# Designing a nanobody against a bacterial YCII-related protein

The target is a bacterial YCII-related domain-containing protein, and the sequence used here may be just one domain of it.

Target sequence: MKTYVMAFLKRGPNRSQDSITAANLQRSHLDNITKLAQMGKLVVAGPFLDTGDLRGIYIFDVATIEQAKKLTETDLAIQQGTLVMELKLWYGSAALLKTNEIHKKIAKVEI

The site is mostly helical, with a few loop residues. It mixes nonpolar side chains, such as L36, M39, L71 and L76, with charged and polar ones, such as K35, K41, K70, T74 and Q79. The binder is a 116-residue nanobody whose starting version has no reliably predicted position on the target.

Starting nanobody: QVQLVESGGGLVRTGGSLRLSCAASGSDSGFFTMKWYRQAPGLQREWIATIYLSGVTKYASSVEGRFTGSRENEETVYLYLNNLEPEDTAVYYCEVLDADSLEYYWGQGTQVTVSS

Predicted starting complex, target first:
């Protein structure tokens, strides 16, 4: 067991985007997620499949909310206000540290 | 050890152009967002631009339309300064978030001087 930070990704207040701006924002957001996972900082990421305002969760392998905030601020979607993250300290299985390694071995499609 | 080196500053006449460079090194995991700031004599540092990993750039209203940021890779960004005015005279700094330490680092700055 160890401490993580869970992020709840919620729909933010900025919802007025043209299609080109929205595509750039999505690309930037996904590139940032990929980098965080490659570094081992993001151990779980998953969208909710419904259409509600709670869009998904992340689990960060960092010790503090302040460290997690620095990571969230690297994401253009957070900076533009199209997403917001609510951050909570979370106590969970240390096995999550192996998630990215195991995912590469069993996944059908690289994200 | 993380190091940032800004370059490309100099003396230019009003209406002129410069390209600033920022090169970061010394991280095993690399760098996230890179930002440009400037500090005119007697003033506080002013945020100018944020360049994200994707290359998408956000600007302060004071420079939007005149300055353009771009990103070559995780370690190198540029700031193109166009239609310069004497009010743009400042030391220009680059800042980066290091992925290993989760700390911010600054360079030494590069001087831009715009004459009449």
């Amino acid at each position: 067991m160890k401490t993580y930070v869970m992020a709840f990704l919620k729909r933010g207040p900025n919802r007025s985007q043209d299609s080109i701006t929205a595509a750039n924002l999505q690309r930037s957001h996904l590139d940032n997620i990929t980098k965080l996972a490659q570094m081992g900082k993001l151990v779980v990421a998953g969208p909710f499949l419904d259409t509600g305002d709670l869009r998904g969760i992340y689990i960060f392998d960092v010790a503090t909310i302040e460290q997690a905030k620095k990571l969230t601020e690297t994401d253009l979607a957070i900076q533009q206000g199209t997403l917001v993250m609510e951050l909570k300290l979370w106590y969970g299985s240390a096995a999550l540290l192996k998630t990215n390694e195991i995912h590469k071995k069993i996944a059908k499609v690289e994200i | 050890q993380v190091q940032l080196v800004e370059s490309g500053g100099g003396l230019v006449r009003t209406g002129g152009s410069l390209r600033l460079s920022c090169a970061a090194s010394g991280s095993d995991s690399g760098f996230f967002t890179m930002k440009w700031y400037r500090q005119a004599p007697g003033l506080q540092r002013e945020w100018i631009a944020t360049i994200y990993l994707s290359g998408v750039t956000k600007y302060a209203s004071s420079v939007e339309g005149r300055f353009t940021g771009s990103r070559e890779n995780e370690e190198t960004v540029y700031l193109y300064l166009n239609n310069l005015e004497p009010e743009d005279t400042a030391v220009y700094y680059c800042e980066v978030l290091d992925a290993d330490s989760l700390e911010y680092y600054w360079g030494q700055g590069t001087q831009v001087t715009v004459s009449s």

All structures and outcomes here are model predictions, and none has been checked by experiment. Numbering runs sequentially along each chain, without an antibody numbering scheme. Replacements are always in the nanobody, and each candidate is built on and compared with the best design so far, called the template.

## 1. A99F

Q: What does A99F, in CDR3, do to the starting design?

A: Computed binding is about unchanged. The phenylalanine ring reaches target L36, M39 and K41, plausible company for a nonpolar group, yet these contacts bring no clear gain. The template keeps A99.

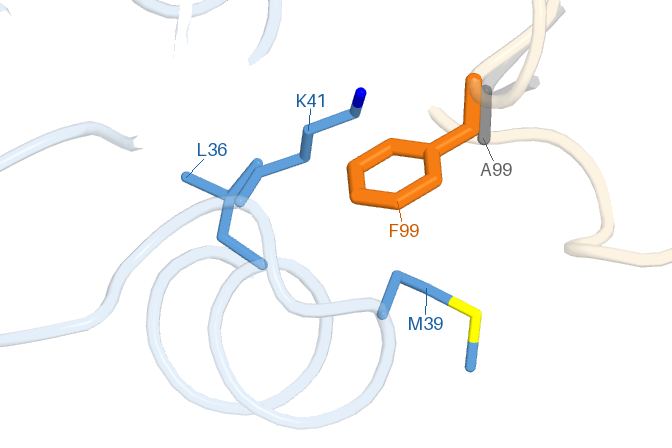
A99F beside target L36, M39 and K41, with the old side chain gray, the new one orange and target residues blue. Throughout, dashed lines are the polar contacts of just the one model drawn; only those that persist from model to model count as bonds in the text.

## 2. Y52K

Q: How does Y52K fare in CDR2?

A: It underperforms in silico. An aromatic ring gives way to a flexible, positively charged chain, but neither version settles convincingly on the target, so contacts cannot explain the drop. Y52 stays.

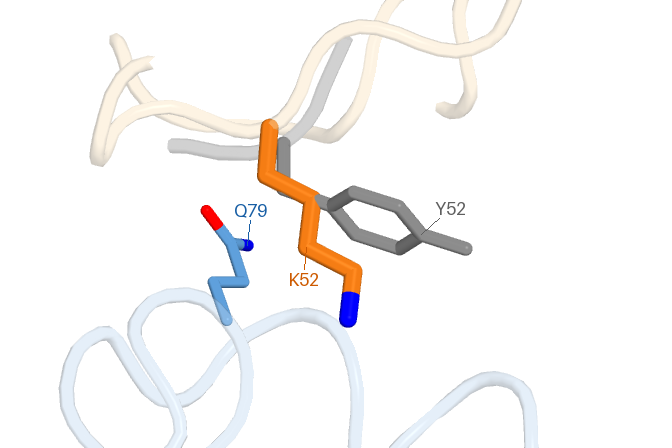
Y52K near target Q79, with the old binder laid onto the new pose.

## 3. A99D

Q: What if CDR3 takes an acid, through A99D?

A: The candidate ranks worse and is set aside. Its placement is as uncertain as the template's. If this position faces the largely nonpolar patch that phenylalanine reached, a carboxylate might lose water there without finding a good partner.

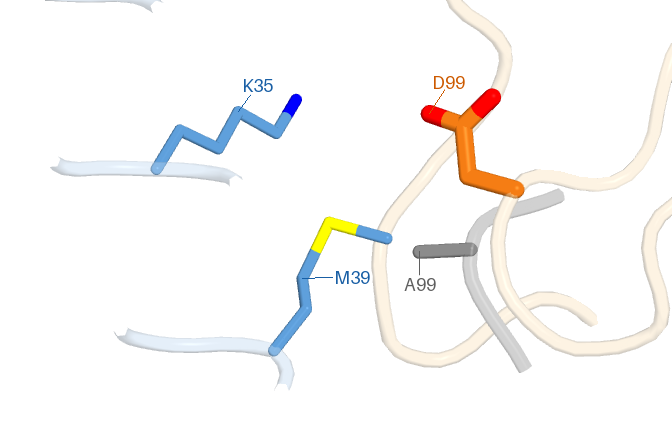
A99D with target K35 and M39.

## 4. K58S

Q: Does K58S, in CDR2, make a difference?

A: It ranks about level with the template. Trading a long, charged side chain for a small hydroxyl leaves the binding mode unresolved, so there are no dependable contacts to compare. K58 is retained.

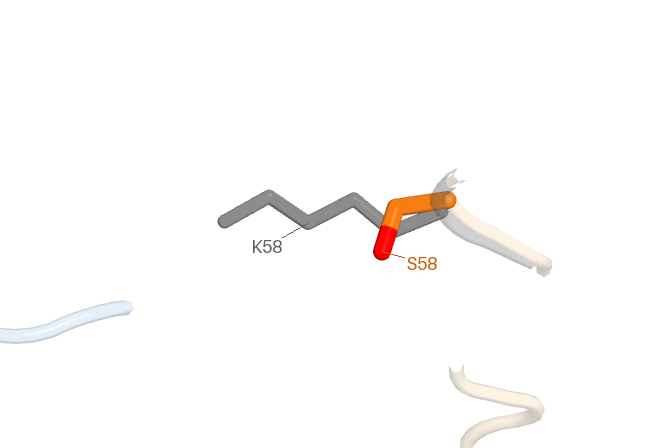
K58S with the old binder laid onto the new pose and no target residue close enough to draw.

## 5. T33N

Q: What follows from T33N in CDR1?

A: Computed binding goes up, and the nanobody now has a defined pose. N33 rests against target T74 and hydrogen-bonds to its backbone. Asparagine's amide reaches farther than threonine's hydroxyl, which may let it anchor the loop. This candidate becomes the template.

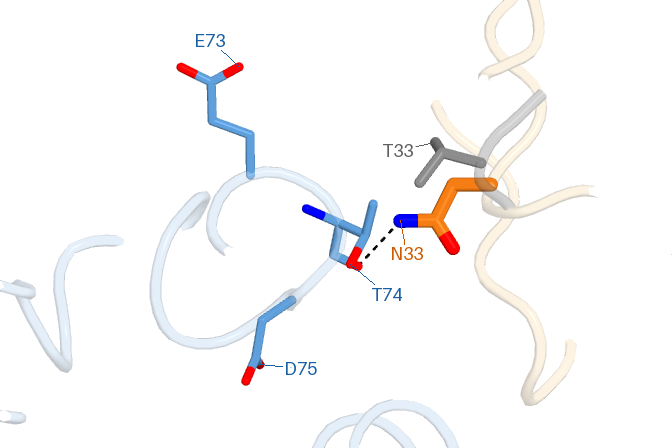
T33N with target E73, T74 and D75.

## 6. F32Y

Q: What is the effect of F32Y, next door in CDR1?

A: The candidate outperforms the template in silico. F32 lies against target K35, L36, M39, L71 and T74, and tyrosine keeps all of these but K35. Elsewhere, nanobody Y52 gains target T74 and L102 gains target V62. Nanobody V56 and A99 lose target I20 and M39 respectively, and framework E74 loses its salt bridge to target K35.

No hydrogen bond appears for the added hydroxyl, and this mixed exchange does not clearly explain the gain. Y32 is carried forward.

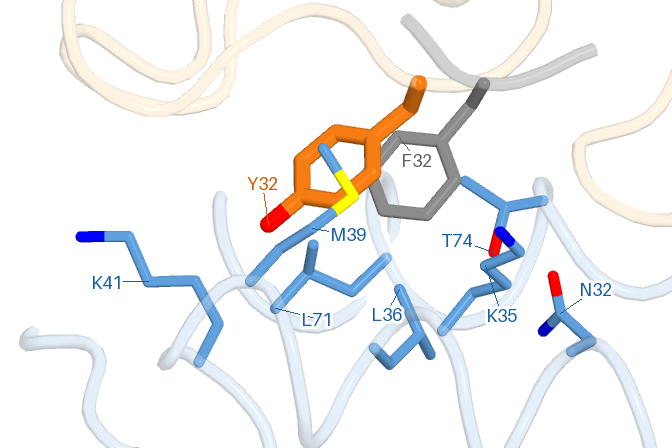
F32Y among target N32, K35, L36, M39, K41, L71 and T74.

## 7. Y52F

Q: What happens when Y52F removes a hydroxyl from CDR2?

A: Predicted binding hardly moves. Phenylalanine keeps the tyrosine's contacts with target T74, L76 and Q79 and adds D75. Nanobody K58 gains a hydrogen bond to the backbone of target Q79, and nanobody E74 pairs with target K35 again. The ring seems to matter more than its hydroxyl, and the template keeps Y52.

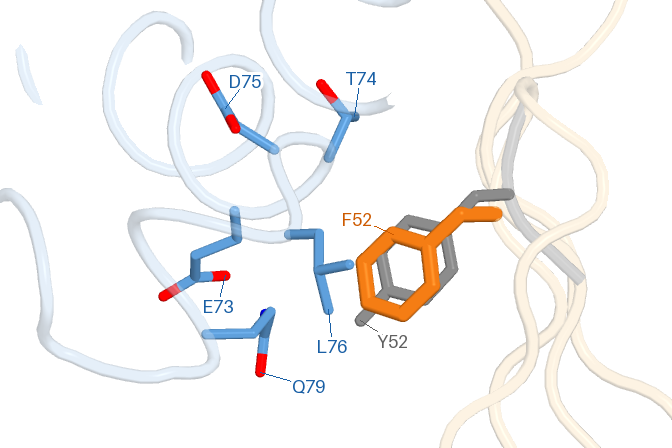
Y52F with target E73, T74, D75, L76 and Q79.

## 8. S54T

Q: How does S54T, also in CDR2, compare?

A: The two designs rank much the same. Serine touches target S28 and D31, while threonine shifts to target D31 and N32. Either small hydroxyl side chain appears to suit this polar stretch of helix. S54 remains.

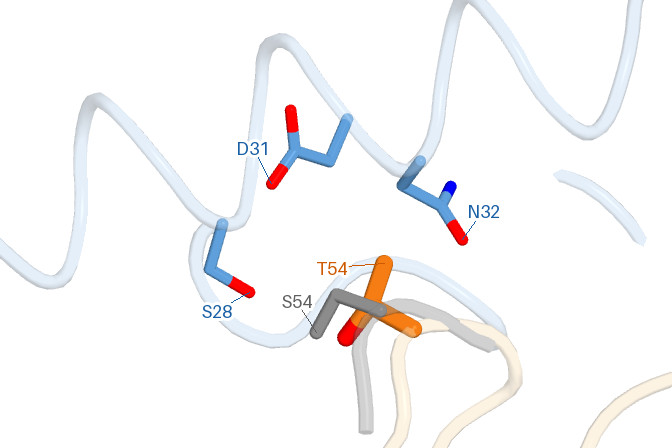
S54T beside target S28, D31 and N32.

## 9. G30K

Q: What comes of G30K in CDR1?

A: The candidate is predicted to bind far more weakly. G30 only grazes target M39, yet with lysine the pose becomes unreliable. Glycine may allow a backbone shape that the loop needs, or a long, charged chain may fit poorly here. The template keeps G30.

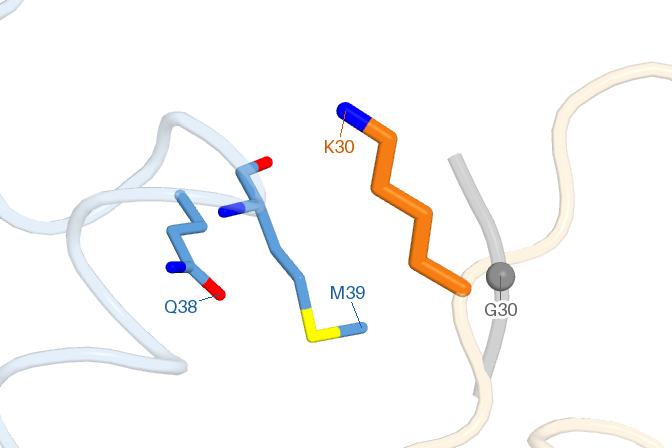
G30K near target Q38 and M39, with the variant laid onto the earlier design's pose.

## 10. S29W/Y52S

Q: How does the pair S29W/Y52S, spanning CDR1 and CDR2, perform?

A: Computed binding goes down sharply, and no dependable pose survives. Tryptophan adds bulk where S29 only brushes target M39, while serine removes the ring that covers target T74, L76 and Q79. Either replacement could be responsible, and neither is kept.

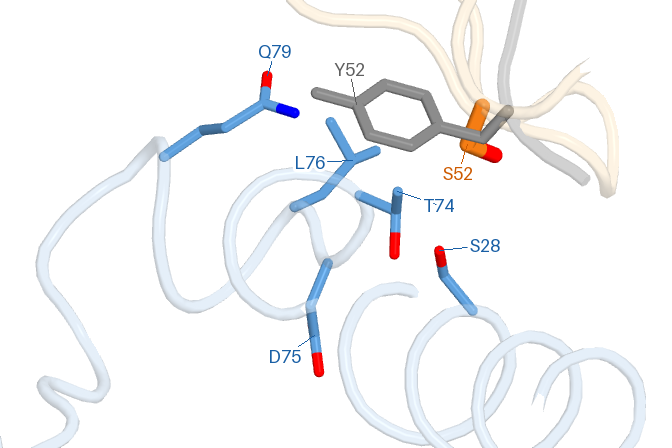
Y52S with target S28, T74, D75, L76 and Q79.

## 11. Y52L

Q: What does Y52L do on its own?

A: It ranks far worse, so Y52 stays. The ring's contacts with target T74, L76 and Q79 give way to an uncertain placement. Leucine is nonpolar like phenylalanine, but branched and shorter. Together with the lysine and serine candidates, this suggests that position 52 needs a flat aromatic face.

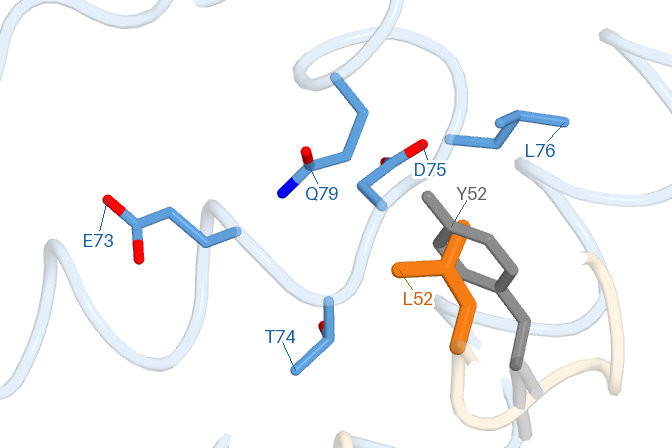
Y52L with target E73, T74, D75, L76 and Q79.

## 12. L102H

Q: Where does L102H, in CDR3, leave the design?

A: It is predicted to bind much worse and is dropped. L102 nestles among target K41, V62, Q67 and L71, with its backbone hydrogen-bonded to target K70. With histidine, the model cannot place the nanobody reliably. A rigid, polar ring is probably a poor match for the hydrocarbon surfaces that leucine meets.

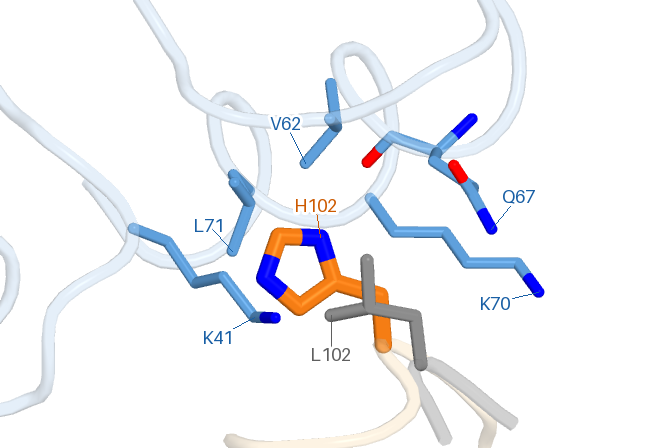
L102H among target K41, V62, Q67, K70 and L71, with the variant laid onto the earlier design's pose.

## 13. S29P/Y32K

Q: What is the result of S29P/Y32K, both in CDR1?

A: The pair underperforms in silico and leaves the pose in doubt. Lysine puts a charge where Y32 covers target L36, M39, L71 and T74. Proline restricts the backbone where S29 skims target M39. Their effects cannot be separated, and the template is unchanged.

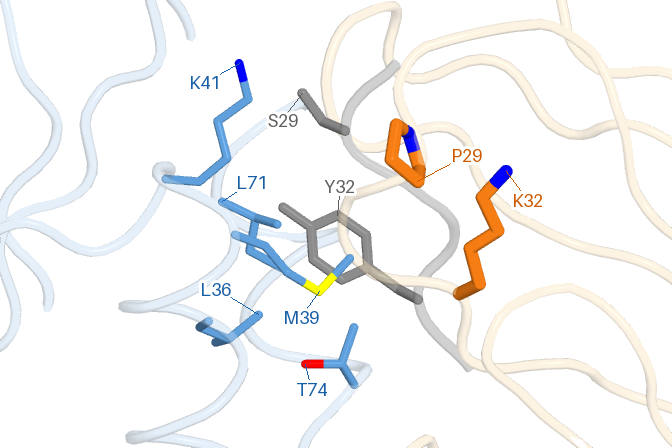
Y32K and S29P with target L36, M39, K41, L71 and T74, the variant laid onto the earlier design's pose.

## 14. Y32M/A99F

Q: How do CDR1 and CDR3 respond to Y32M/A99F?

A: This candidate is predicted to bind more tightly and becomes the template. Nanobody M32 keeps target L36 and M39, leaves L71 and T74, and picks up target N32 and K35. A99 makes only glancing contact with target M39 and K41, whereas F99 covers L36, M39, L71 and T74 and forms a backbone hydrogen bond to K41.

Elsewhere, nanobody V56 regains target I20, K58 bonds to the backbone of target Q79, and E74 forms its salt bridge with target K35. Nanobody N33 and Y52 stop resting against target T74, and L102 leaves target K41.

CDR3 seems to take over much of the tyrosine's patch while the flexible methionine moves aside. A99F alone was neutral in the starting design, but that was a different background, so the credit belongs to the pair.

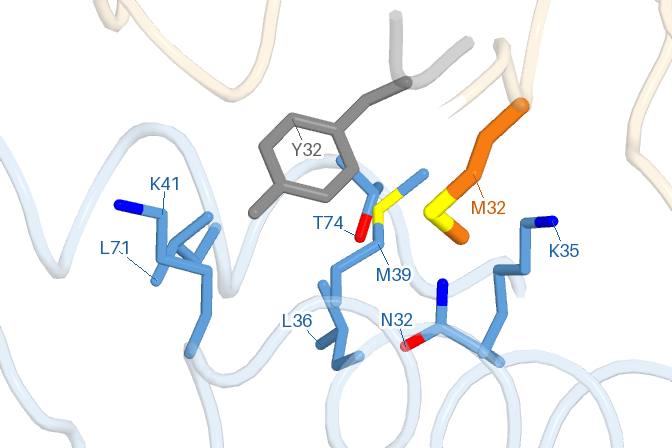
Y32M among target N32, K35, L36, M39, K41, L71 and T74.

## 15. L97D

Q: What does L97D bring to CDR3?

A: Computed binding falls steeply, and L97 is kept. The leucine lies against target K70, so an acid might seem a natural partner, but the aspartate version has no trustworthy pose. Lysine also has a long hydrocarbon stem, and leucine may be covering it or supporting CDR3 in a way that a short carboxylate cannot.

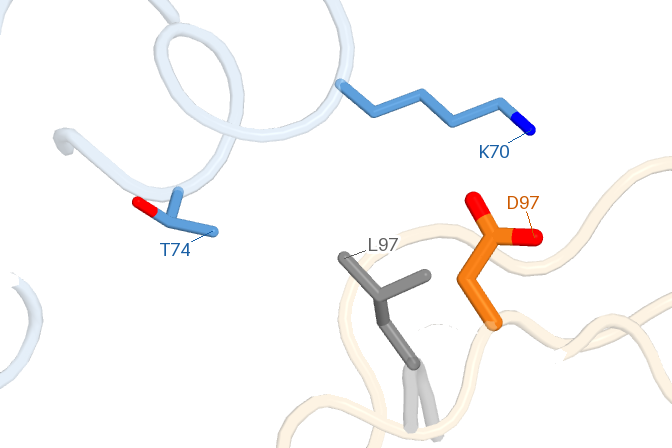
L97D with target K70 and T74.

## 16. M32F

Q: What if M32F returns the original residue to this CDR1 position?

A: The candidate ranks far below the template. Methionine touches target N32, K35, L36 and M39, while phenylalanine meets only K35 and T74. Nanobody S29 and N33 gain contact with target M39 and T74 respectively, and F99 trades its backbone hydrogen bond to target K41 for simple packing.

A ring at position 32 was workable alongside A99, so the likely trouble is two rigid rings competing for one patch. M32 stays.

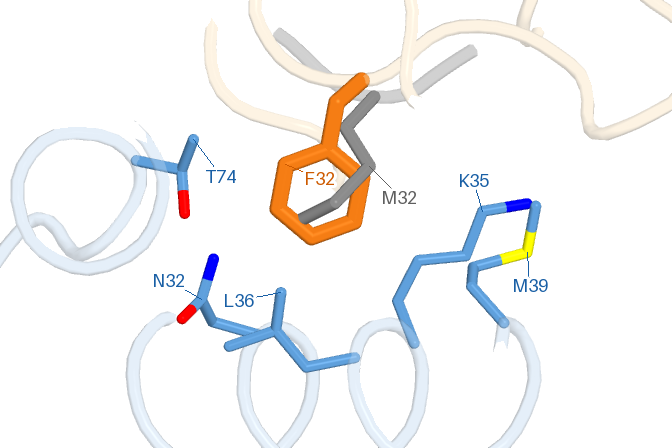
M32F with target N32, K35, L36, M39 and T74.

## 17. S29N/N33P

Q: How does CDR1 take S29N/N33P?

A: The pair is predicted to bind worse and is not adopted. Where S29 brushes target K35 and M39, N29 makes a backbone hydrogen bond to K35 and rests on M39. P33 touches target T74 but lacks asparagine's hydrogen bond to that backbone.

Nanobody Y52 and L102 gain target T74 and L71 respectively, and S54 bonds to target S28, while M32 loses target L36 and M39. Losing the N33 anchor is a plausible cause, though neither replacement is tested alone.

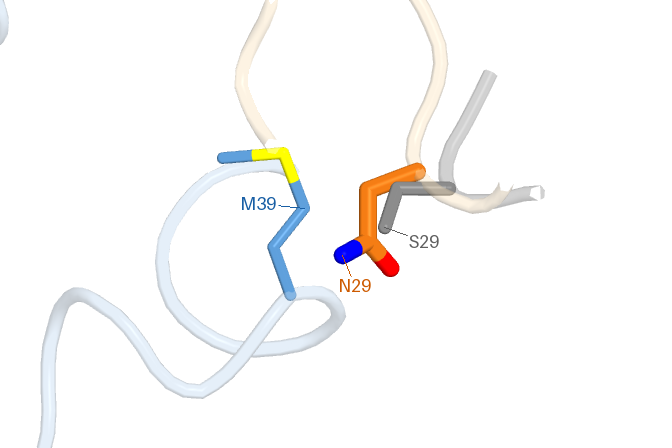
S29N beside target M39.

## 18. F31L

Q: What does F31L change in CDR1?

A: It underperforms in silico, so F31 remains. The ring only skims target K35 and M39, and leucine makes no lasting target contact. Its neighbor M32, however, loses target L36 and M39. F31 may therefore help indirectly, by holding the loop in shape.

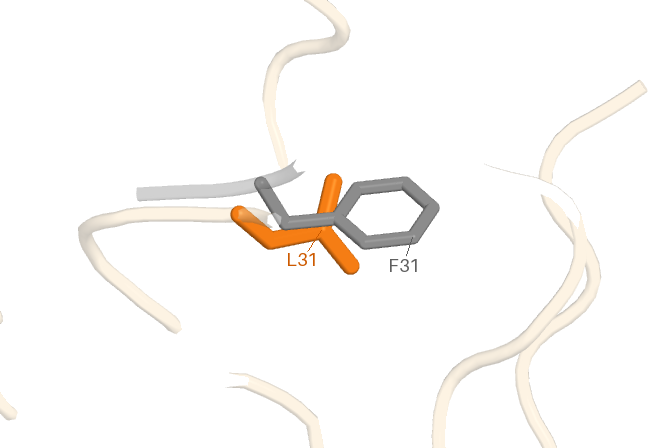
F31L, with no target residue close enough to draw.

## 19. S29L

Q: How does S29L, in CDR1, fare by itself?

A: The candidate is predicted to bind better and becomes the template. Serine's faint contact with target K35 and M39 gives way to leucine lying against M39, although nanobody M32 loses M39 and F99 loses target T74. The gain may come from a good nonpolar match between leucine and methionine. Tryptophan, proline and asparagine appear here only in pairs, so their individual merits remain unknown.

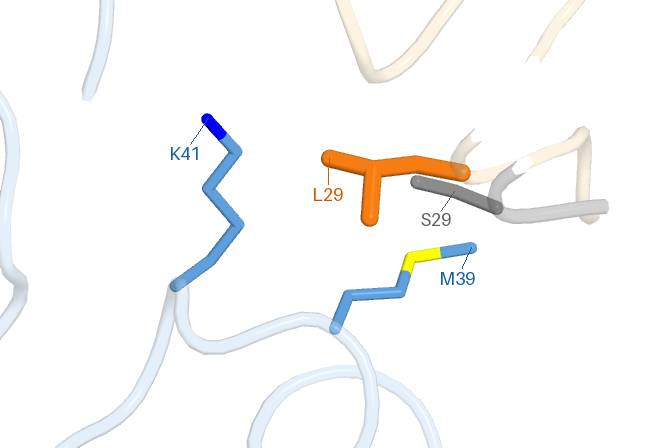
S29L with target M39 and K41.

## The resulting design

The best design overall carries S29L/F32M/T33N/A99F. It ranks far better than the start, and its predicted interface is moderately confident.

Final nanobody: QVQLVESGGGLVRTGGSLRLSCAASGSDLGFMNMKWYRQAPGLQREWIATIYLSGVTKYASSVEGRFTGSRENEETVYLYLNNLEPEDTAVYYCEVLDFDSLEYYWGQGTQVTVSS

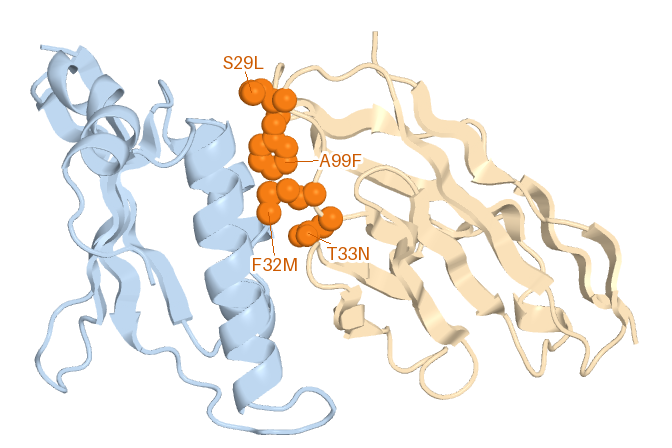
The whole final complex, with the target pale blue, the binder pale orange and the side chains that differ from the start as orange spheres.

## What this target wants from a binder

The predictions favor nonpolar cover for target L36, M39 and L71. Nanobody F99 supplies the ring and a backbone hydrogen bond to target K41, and L29 adds contact with M39. Alongside F99, position 32 does best with flexible methionine, which lies against target N32 and K35. Position 33 favors asparagine, bonded to the backbone of target T74.

In CDR2, position 52 needs an aromatic ring, tyrosine or phenylalanine, against target L76 and Q79, while position 54 accepts serine or threonine. In CDR3, leucines are favored at 97, against target K70, and at 102, against target Q67 with a backbone hydrogen bond to K70.

Polar contacts complete the modelled interface: nanobody E74 and E103 form salt bridges with target K35 and K70 respectively, S54 bonds to target S28, and K58 to target Q79 and Q80. Nanobody L53, V56 and Y104 add packing, though they and the acids were never varied.

The predictions argue against acids at 97 or 99, histidine at 102, a non-aromatic residue at 52, and phenylalanine at both 32 and 99. They also favor leaving G30 and F31 in place, since even residues that scarcely meet the target may shape the loop that does.